Engineer: The target is a VOC domain-containing protein from Actinomycetes: MSIATLRGVTLDCADPRALARFYQELTGMQLGYDSDEFVALTDGSGCDLGFQRVDGYRAPQWPGQDVPQQMHLDLRVADLDAAEKSALGCGAVRPDHQPGGDRWRVLLDPAGHPFCLVTG

The starting nanobody, numbered sequentially along its chain, is: EVQLVESGGGLVQAGGSLRLFCAASGFTVGKYQMSWLRQAPGKRREWVALINKEGRINYADSVKDRFTISRDNAKNTVSLQMNSLKPEDTAIYFCARFESEKGGRSAGFIEYWGQGTQVTVSS

Folding the sequences together gives this model.
């Protein structure tokens, strides 16, 4: 028996609406909360994605630890190449460093957070 | 005490219209994000429309241009005009209030829900 269930994950950003729009296009999640300071997406699973405005936002510098990633999301996809192409079309950036080889793909979202595309 | 009471649901033919109402008590609707959500049989609850505390309005893609959310602060109500109804719109519709987070951190959590009103769209 657990004391808690995972309610959500929140990403810091300069522009919550823009970052939410990016993930909405990738995941099909629905807009659940909207404000100038915070936006949330939901899909009814019980775990929301939140996007919190932070004044003076500093994007992560991945790879490396000078400005480390906060956390990263793993997004399940059917095909890595097709998903990468679509994500880049939505505003993602592909970094040169790719530790996953053929098994997963690292991209950066518009706020500079790394995230992974995985098939399994 | 916070209460939300939905009304206006019913049976309607495809292509028809319904207007849902949400009567709120115990708070002022204009100070919160107010939302309509729906749950069809065997499906997860999904967001339909929202009006946030600044008055900005957003719709789910599936209902955009067919549904209109509005807020009447004087009557302390929120309504949902539903036009061009489809069988896929069949669901229990809920009015919900979302709380803003404290200190600008965390999601708008602490939701209050009405009992819901059934909308059934026949072919």
């Amino acid at each position: 028996m657990s004391i808690a269930t995972l309610r959500g994950v929140t990403l810091d950003c300069a522009d919550p609406r823009a970052l939410a729009r990016f993930y909405q296009e990738l995941t099909g999640m629905q807009l659940g909360y909207d404000s100038d300071e915070f936006v949330a997406l939901t899909d009814g699973s019980g775990c929301d994605l939140g996007f919190q405005r932070v004044d003076g936002y500093r994007a992560p510098q991945w790879p490396g630890q000078d400005v480390p990633q906060q956390m990263h999301l793993d997004l399940r996809v059917a095909d890595l190449d097709a998903a990468e192409k679509s994500a880049l079309g939505c505003g993602a950036v592909r970094p040169d460093h790719q530790p996953g080889g053929d098994r997963w793909r690292v991209l950066l979202d518009p706020a500079g957070h790394p995230f992974c595309l995985v098939t399994g | 005490e916070v209460q939300l009471v939905e009304s206006g649901g019913g049976l309607v033919q495809a292509g028809g219209s319904l207007r849902l109402f949400c009567a709120a008590s115990g708070f002022t609707v204009g100070k919160y994000q107010m939302s309509w959500l729906r749950q069809a049989p065997g499906k997860r609850r999904e967001w339909v429309a929202l009006i946030n505390k600044e008055g900005r309005i957003n719709y789910a893609d599936s209902v955009k241009d067919r549904f209109t959310i509005s807020r009447d602060n004087a009557k302390n109500t929120v309504s949902l005009q539903m036009n061009s109804l489809k069988p896929e719109d069949t669901a229990i519709y809920f009015c919900a209030r979302f709380e803003s987070e404290k200190g600008g951190r965390s999601a708008g959590f602490i939701e209050y829900w009405g009992q819901g009103t059934q909308v059934t769209v026949s072919s």

Analyst: Every structure and every effect on binding here is a computed prediction, not a measurement.

Engineer: What is the expected effect of the binder mutations Q33F and S106M?

Analyst: They are expected to diminish binding greatly. Binder Q33, in CDR1, hydrogen-bonds to the backbone of target G32 and D34 and rests against Y33, while binder S106 only grazes target F38. The variant has no reliable placement. Phenylalanine cannot make those hydrogen bonds, a plausible cause, though the mutations are not tested separately.

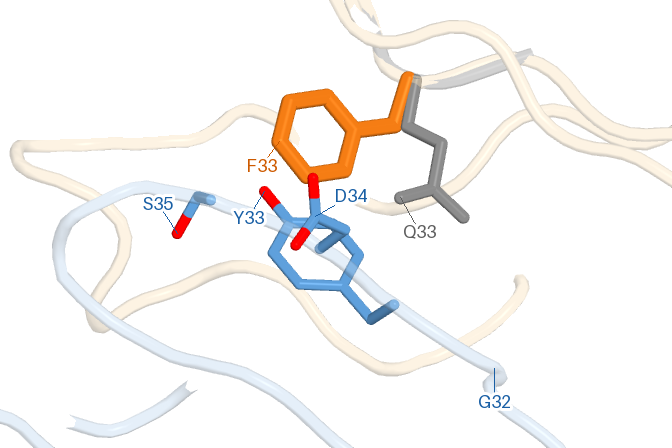
Q33F is overlaid on the earlier pose, with the old side chain gray, the new one orange, and target G32, Y33, D34 and S35 blue. Here and below, any dashes link polar atoms that lie close in one sampled model; some don't hold up in repeat predictions, and the text doesn't count them.

Engineer: Do K102R and F109L raise, lower or preserve binding?

Analyst: They raise predicted binding, making this the best design so far. In CDR3, F109 lies against target R7, whereas L109 meets target Y33. Position 102 has no steady contact either way. Binder K53 also gains a salt bridge to target E37. The smaller leucine may fit better, but either mutation could contribute.

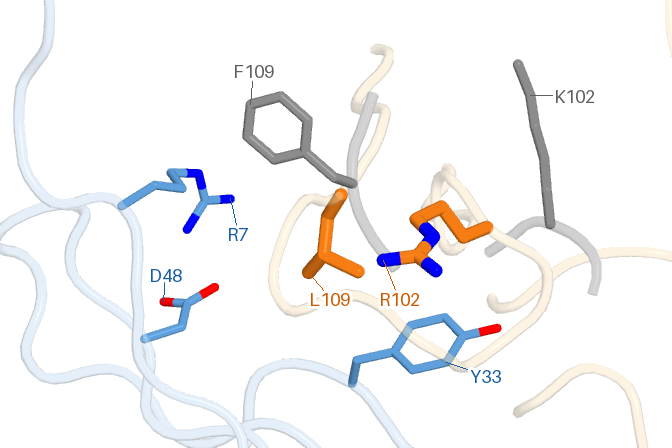
F109L and K102R are shown with target R7, Y33 and D48.

Engineer: Would Q33M, N52R and R56W help or hurt the interaction?

Analyst: Hurt, badly, in the prediction. In CDR2, N52 hydrogen-bonds to both the backbone and side chain of target D34, and R56 leans on target R17. With these and binder Q33 replaced, no dependable pose emerges, perhaps because the hydrogen bonding around target D34 is disrupted.

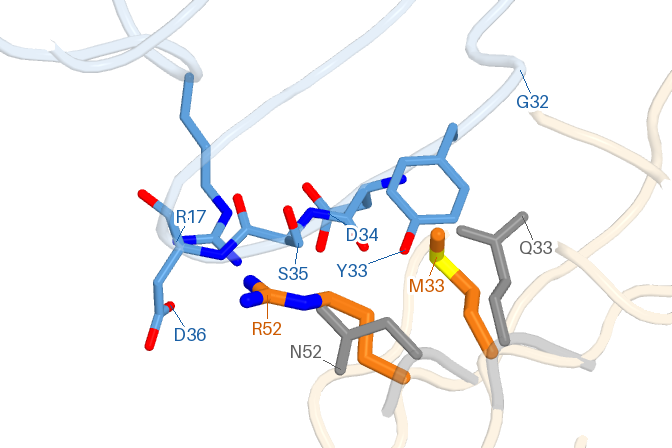
N52R and Q33M are overlaid on the earlier pose beside target R17 and G32 through D36.

Engineer: Do E99K, G104V and S106Y reduce the binder's hold?

Analyst: Yes, the modelled hold is reduced. Binder G104's backbone hydrogen bond to target Q52 disappears, Y106 finds no steady partner, and position 99 still only brushes target Y33. The binder shifts, losing its bridge to target E37. Branched valine may restrict a loop shape that glycine allows.

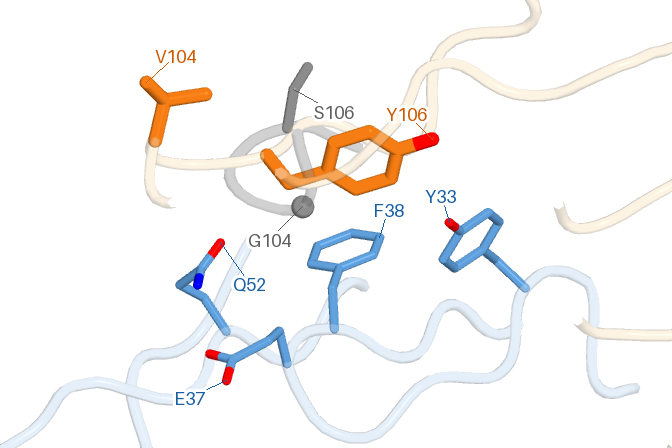
S106Y and G104V are shown with target Y33, E37, F38 and Q52.

Engineer: If Q33R, S100R and G108H were the only differences from the best design so far, would binding stay the same?

Analyst: No, it is predicted to fall sharply. Binder Q33 and S100 both touch target Y33, and binder G108 sits near target R7. Larger side chains could crowd this area, but the variant's position is too uncertain to tell.

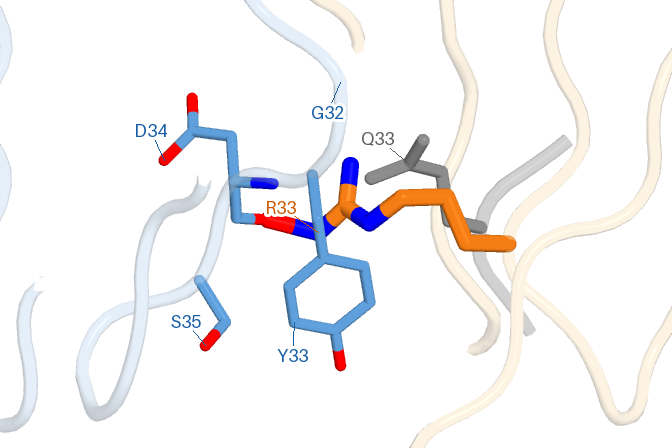
Q33R is shown with target G32, Y33, D34 and S35.

Engineer: What are K53H, F98R and G108T likely to do to binding?

Analyst: Likely diminish it greatly. H53 loses lysine's salt bridge to target E37, and R98 only skims target Y33, where phenylalanine packs. T108, like glycine, hardly reaches target R7. Losing a charge pair and aromatic packing together probably outweighs a new bridge from binder R56 to target D34.

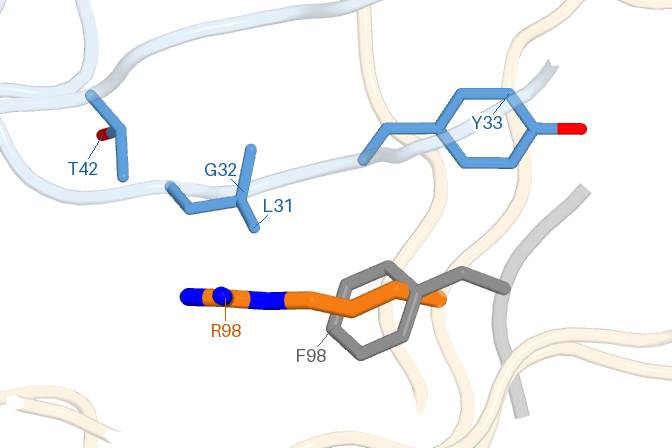
F98R is shown with target L31, G32, Y33 and T42.

Engineer: What effect should I expect from N52D, G104K and R105M?

Analyst: Much weaker predicted binding, with no trustworthy pose. N52D puts a negative charge where asparagine bonds to acidic target D34, so repulsion is plausible. Binder G104 and R105 both hold target Q52 through their backbones, an arrangement the replacements may disturb.

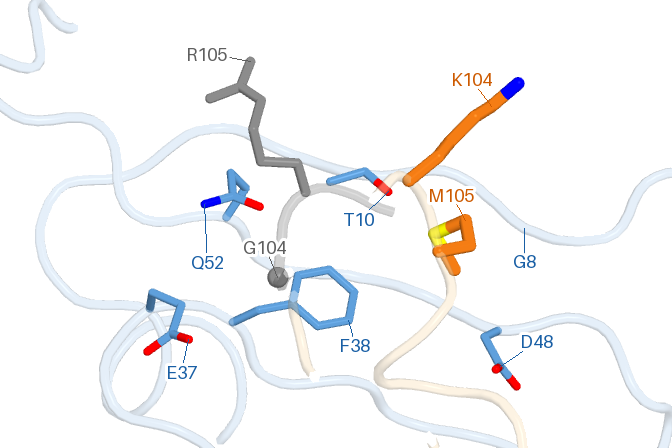
R105M and G104K are overlaid on the earlier pose near target T10, E37, F38 and Q52.

Engineer: Do E54D and E111D raise, lower or preserve binding?

Analyst: They lower it in the prediction. Both keep their charge but shorten the side chain. Binder D111 loses the salt bridge to target R7, and binder D54 stops packing against target S35 and D36 while staying near D36's like charge. The pose also shifts. Reach seems to matter as well as charge.

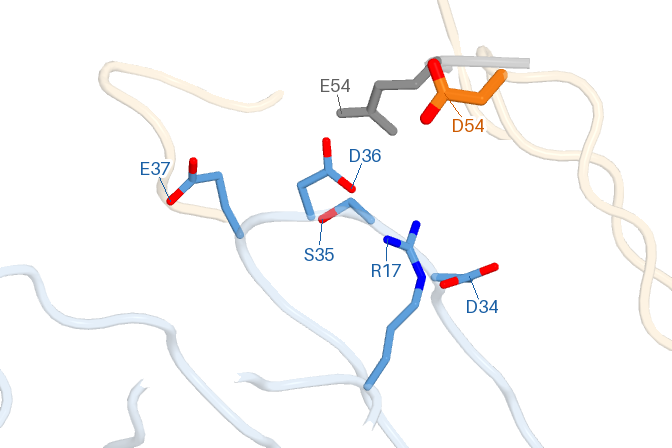
E54D is shown with target R17 and D34 through E37.

Engineer: Would S100V and S106I help or hurt?

Analyst: Neither, really, as modelled, so they are not kept. Binder V100 touches target F38 as well as Y33, while binder I106 only grazes target Q52. The pose moves, gaining a salt bridge to target D34 and losing one to E37, so the changes may cancel.

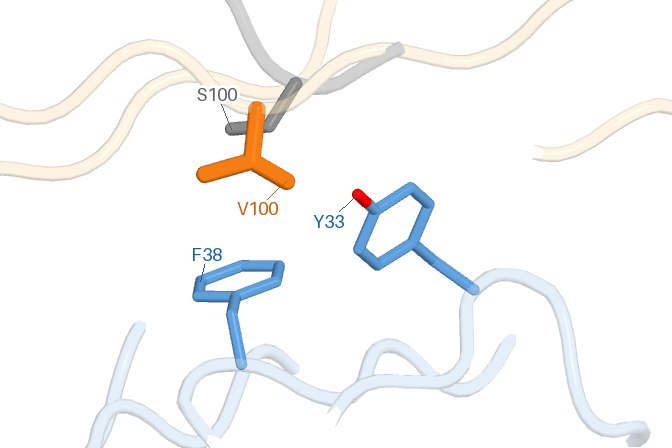
S100V is shown with target Y33 and F38.

Engineer: Do E54I, G104E and G108Y loosen the hold?

Analyst: Yes, the predicted hold is far weaker, and the binder cannot be placed confidently. Beforehand, binder E54 rests against target S35 and D36, and the glycines lie by target Q52 and R7. Replacing both glycines adds bulk and limits flexibility, which CDR3 may not tolerate.

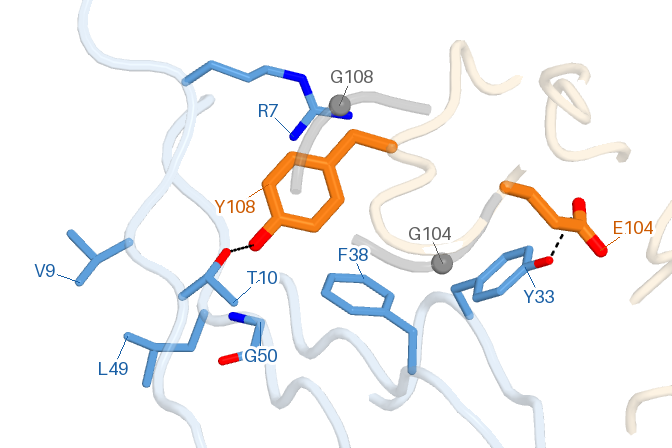
G108Y and G104E are shown with target R7, T10, Y33 and F38.

Engineer: With only N52F, K53E and S100D changed, would binding stay the same?

Analyst: No, computed binding drops steeply, leaving no reliable pose. Phenylalanine cannot reproduce binder N52's side-chain hydrogen bonding to target D34, K53E reverses the charge facing target E37, and S100D puts an acid by target Y33. Any of these could be responsible.

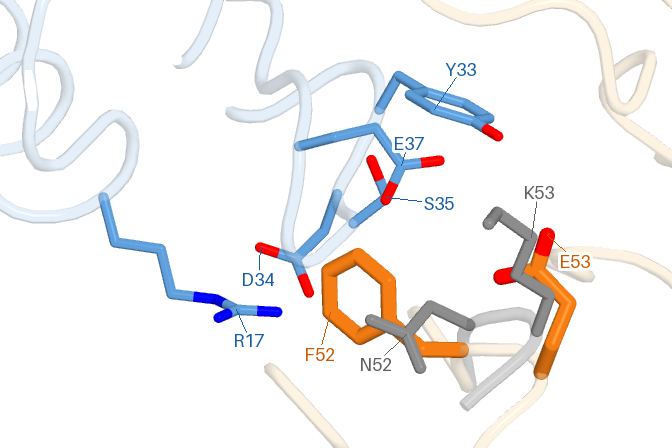
N52F and K53E are overlaid on the earlier pose near target Y33, D34, S35 and E37.

Engineer: What are S100V, S106I and I110F likely to do together?

Analyst: Likely enhance binding, and this becomes the best design so far. Binder V100 again spans target Y33 and F38, and in the shifted pose binder R44 and R56 form salt bridges to target D43 and D34, respectively. Since S100V and S106I alone are neutral, I110F makes the difference in this combination. Neither I110 nor F110 steadily touches the target, so it may act through loop shape.

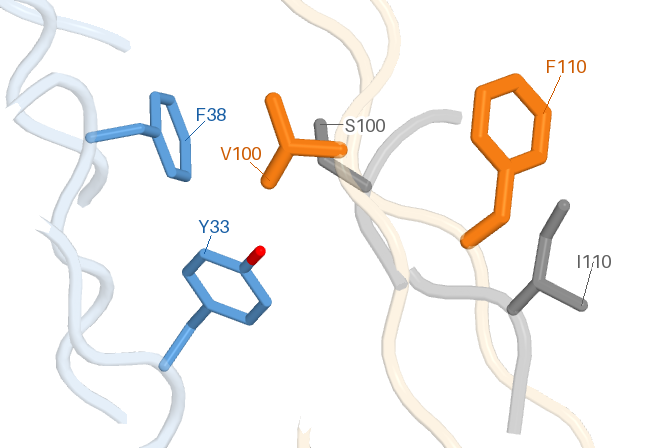
S100V and I110F are shown with target Y33 and F38.

Engineer: What is the expected effect of Q33W, R56E and L109E?

Analyst: Binding is expected to diminish greatly, with no credible placement. Tryptophan replaces the glutamine that bonds to the target's backbone, R56E turns the partner of target D34 negative, and L109E puts charge where leucine meets target Y33. Each looks chemically unfavorable.

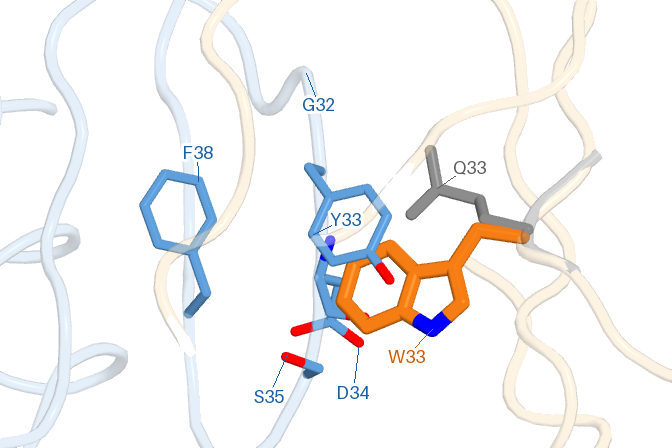
Q33W is overlaid on the earlier pose beside target G32 through S35 and F38.

Engineer: Do F98R, V100Y and F110I raise, lower or preserve binding?

Analyst: They lower predicted binding, despite new contacts. Binder R98 keeps the packing against target Y33 and bridges to D48, but approaches positive R7. Binder Y100 adds hydrogen bonds to target Y33 and Q52. Meanwhile, the bridge to target D43 is lost. Repulsion, or undoing the helpful I110F, may outweigh the gains.

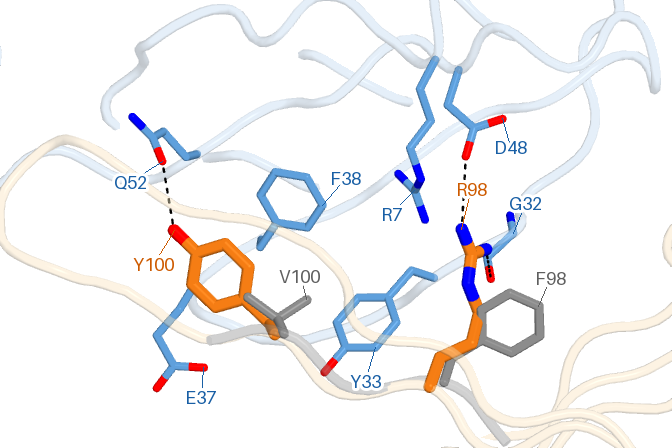
V100Y and F98R are shown with target R7, Y33, F38, D48 and Q52.

Engineer: Would R105P and L109F help or hurt?

Analyst: Hurt severely, by prediction. Binder R105 bonds through its backbone to target Q52 and lies against V54, and P105 does neither. Proline lacks a backbone NH and stiffens the loop, which may explain that. Binder F109 still touches target Y33 but loses leucine's backbone hydrogen bond to target R7.

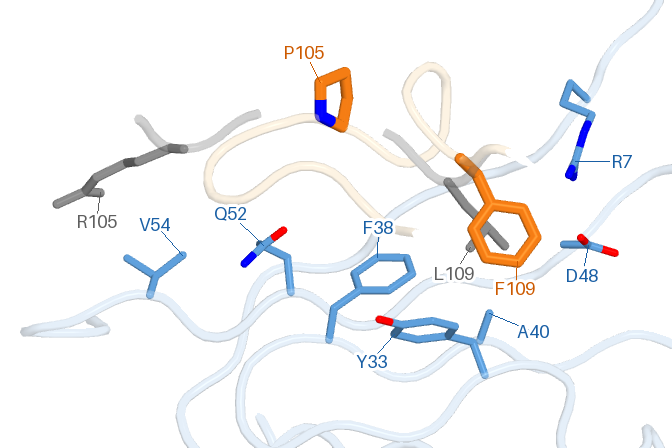
L109F and R105P are shown with target R7, Y33, Q52 and V54.

Engineer: Do K31D, G103K and A107S reduce the hold?

Analyst: No, the modelled hold becomes firmer, and all three are kept. Binder A107 bonds to target Q52 through its backbone, whereas S107 uses its hydroxyl and still rests against target F38. Binder R105 gains a salt bridge to target D12. Positions 31 and 103 make no steady contact before or after, but could contribute indirectly.

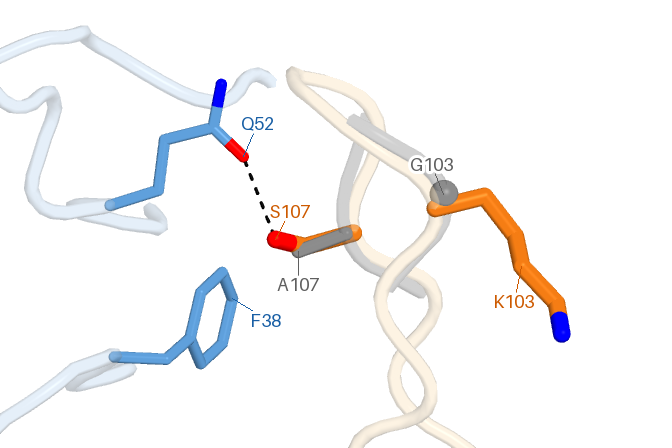
A107S and G103K are shown with target F38 and Q52.

Engineer: If only N52Y and S107G differed, would binding stay the same?

Analyst: No, a large decrease is predicted. Binder Y52 still hydrogen-bonds to target D34, but no longer to its backbone, and binder G107 gives up target F38 and Q52. Binder Q33 also loses its bond to target G32. Small polar side chains seem better suited to both positions.

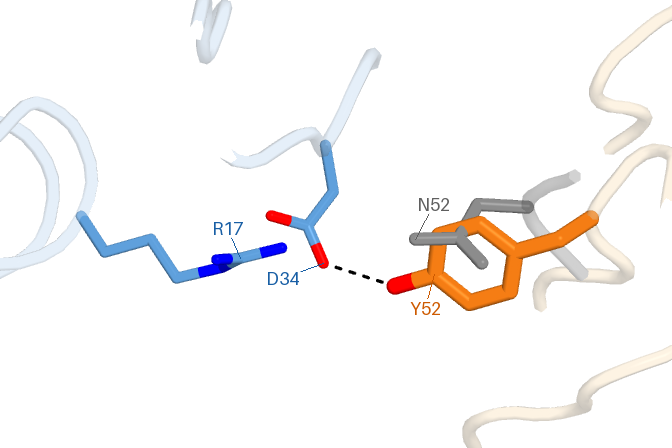
N52Y is shown with target R17 and D34.

Engineer: What are Q33R, F98R and R102K likely to do?

Analyst: Likely diminish binding greatly, with no dependable pose. Binder Q33 and F98 both contact target Y33, and two arginines may fit poorly there. Binder R102 now bridges to target E37 and bonds to the backbone of target R53, which lysine may not reproduce.

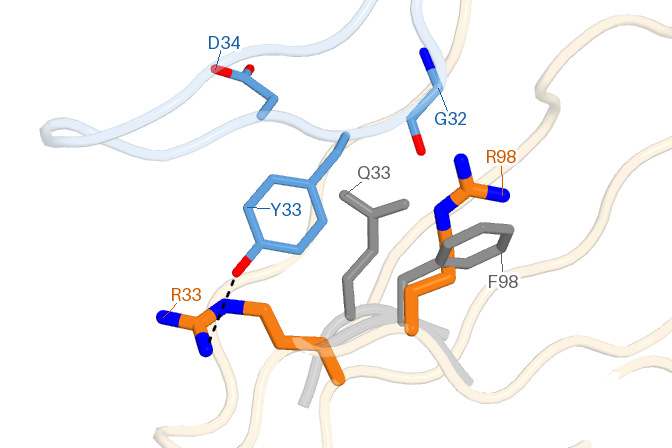
Q33R and F98R are shown with target G32, Y33 and D34.

Engineer: Which design is best overall?

Analyst: The one carrying K31D, S100V, K102R, G103K, S106I, A107S, F109L and I110F. Its predicted binding is far better than the starting design's, with moderate confidence in the interface: EVQLVESGGGLVQAGGSLRLFCAASGFTVGDYQMSWLRQAPGKRREWVALINKEGRINYADSVKDRFTISRDNAKNTVSLQMNSLKPEDTAIYFCARFEVERKGRISGLFEYWGQGTQVTVSS

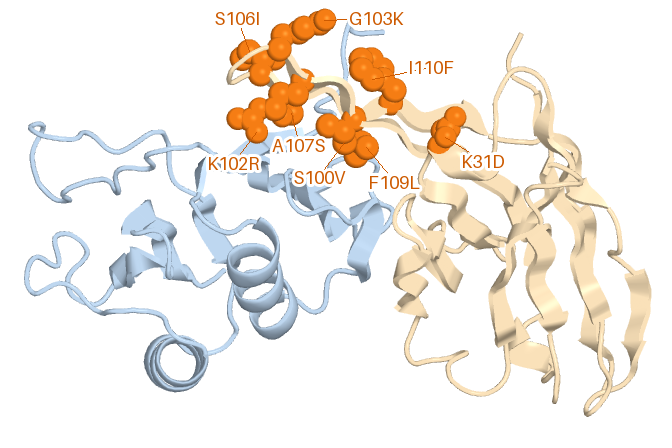
The final complex shows the target in pale blue, the binder in pale orange and the mutated side chains as orange spheres.

Engineer: What does this target want from a binder?

Analyst: The predictions favor amides at binder 33 and 52, hydrogen-bonding to the target strand around G32 and D34, with binder W47, L50 and N58 against target L31. They favor hydrophobic binder F98, V100 and L109 around target Y33, with phenylalanine at binder 110 as indirect support. Target Q52 is best met by serine at binder 107 and the backbone of R105.

Long, charged side chains complete the modelled interface: binder R44, R56, R102 and R105 pair with target D43, D34, E37 and D12, respectively, and binder E111 with target R7.

In the binder, the predictions argue against replacing Q33 or N52, adding bulk at G104 or G108, putting charge at 98, 100 or 109, shortening E111, or placing proline at 105. Those mutations all come in combinations, so each warning is an inference.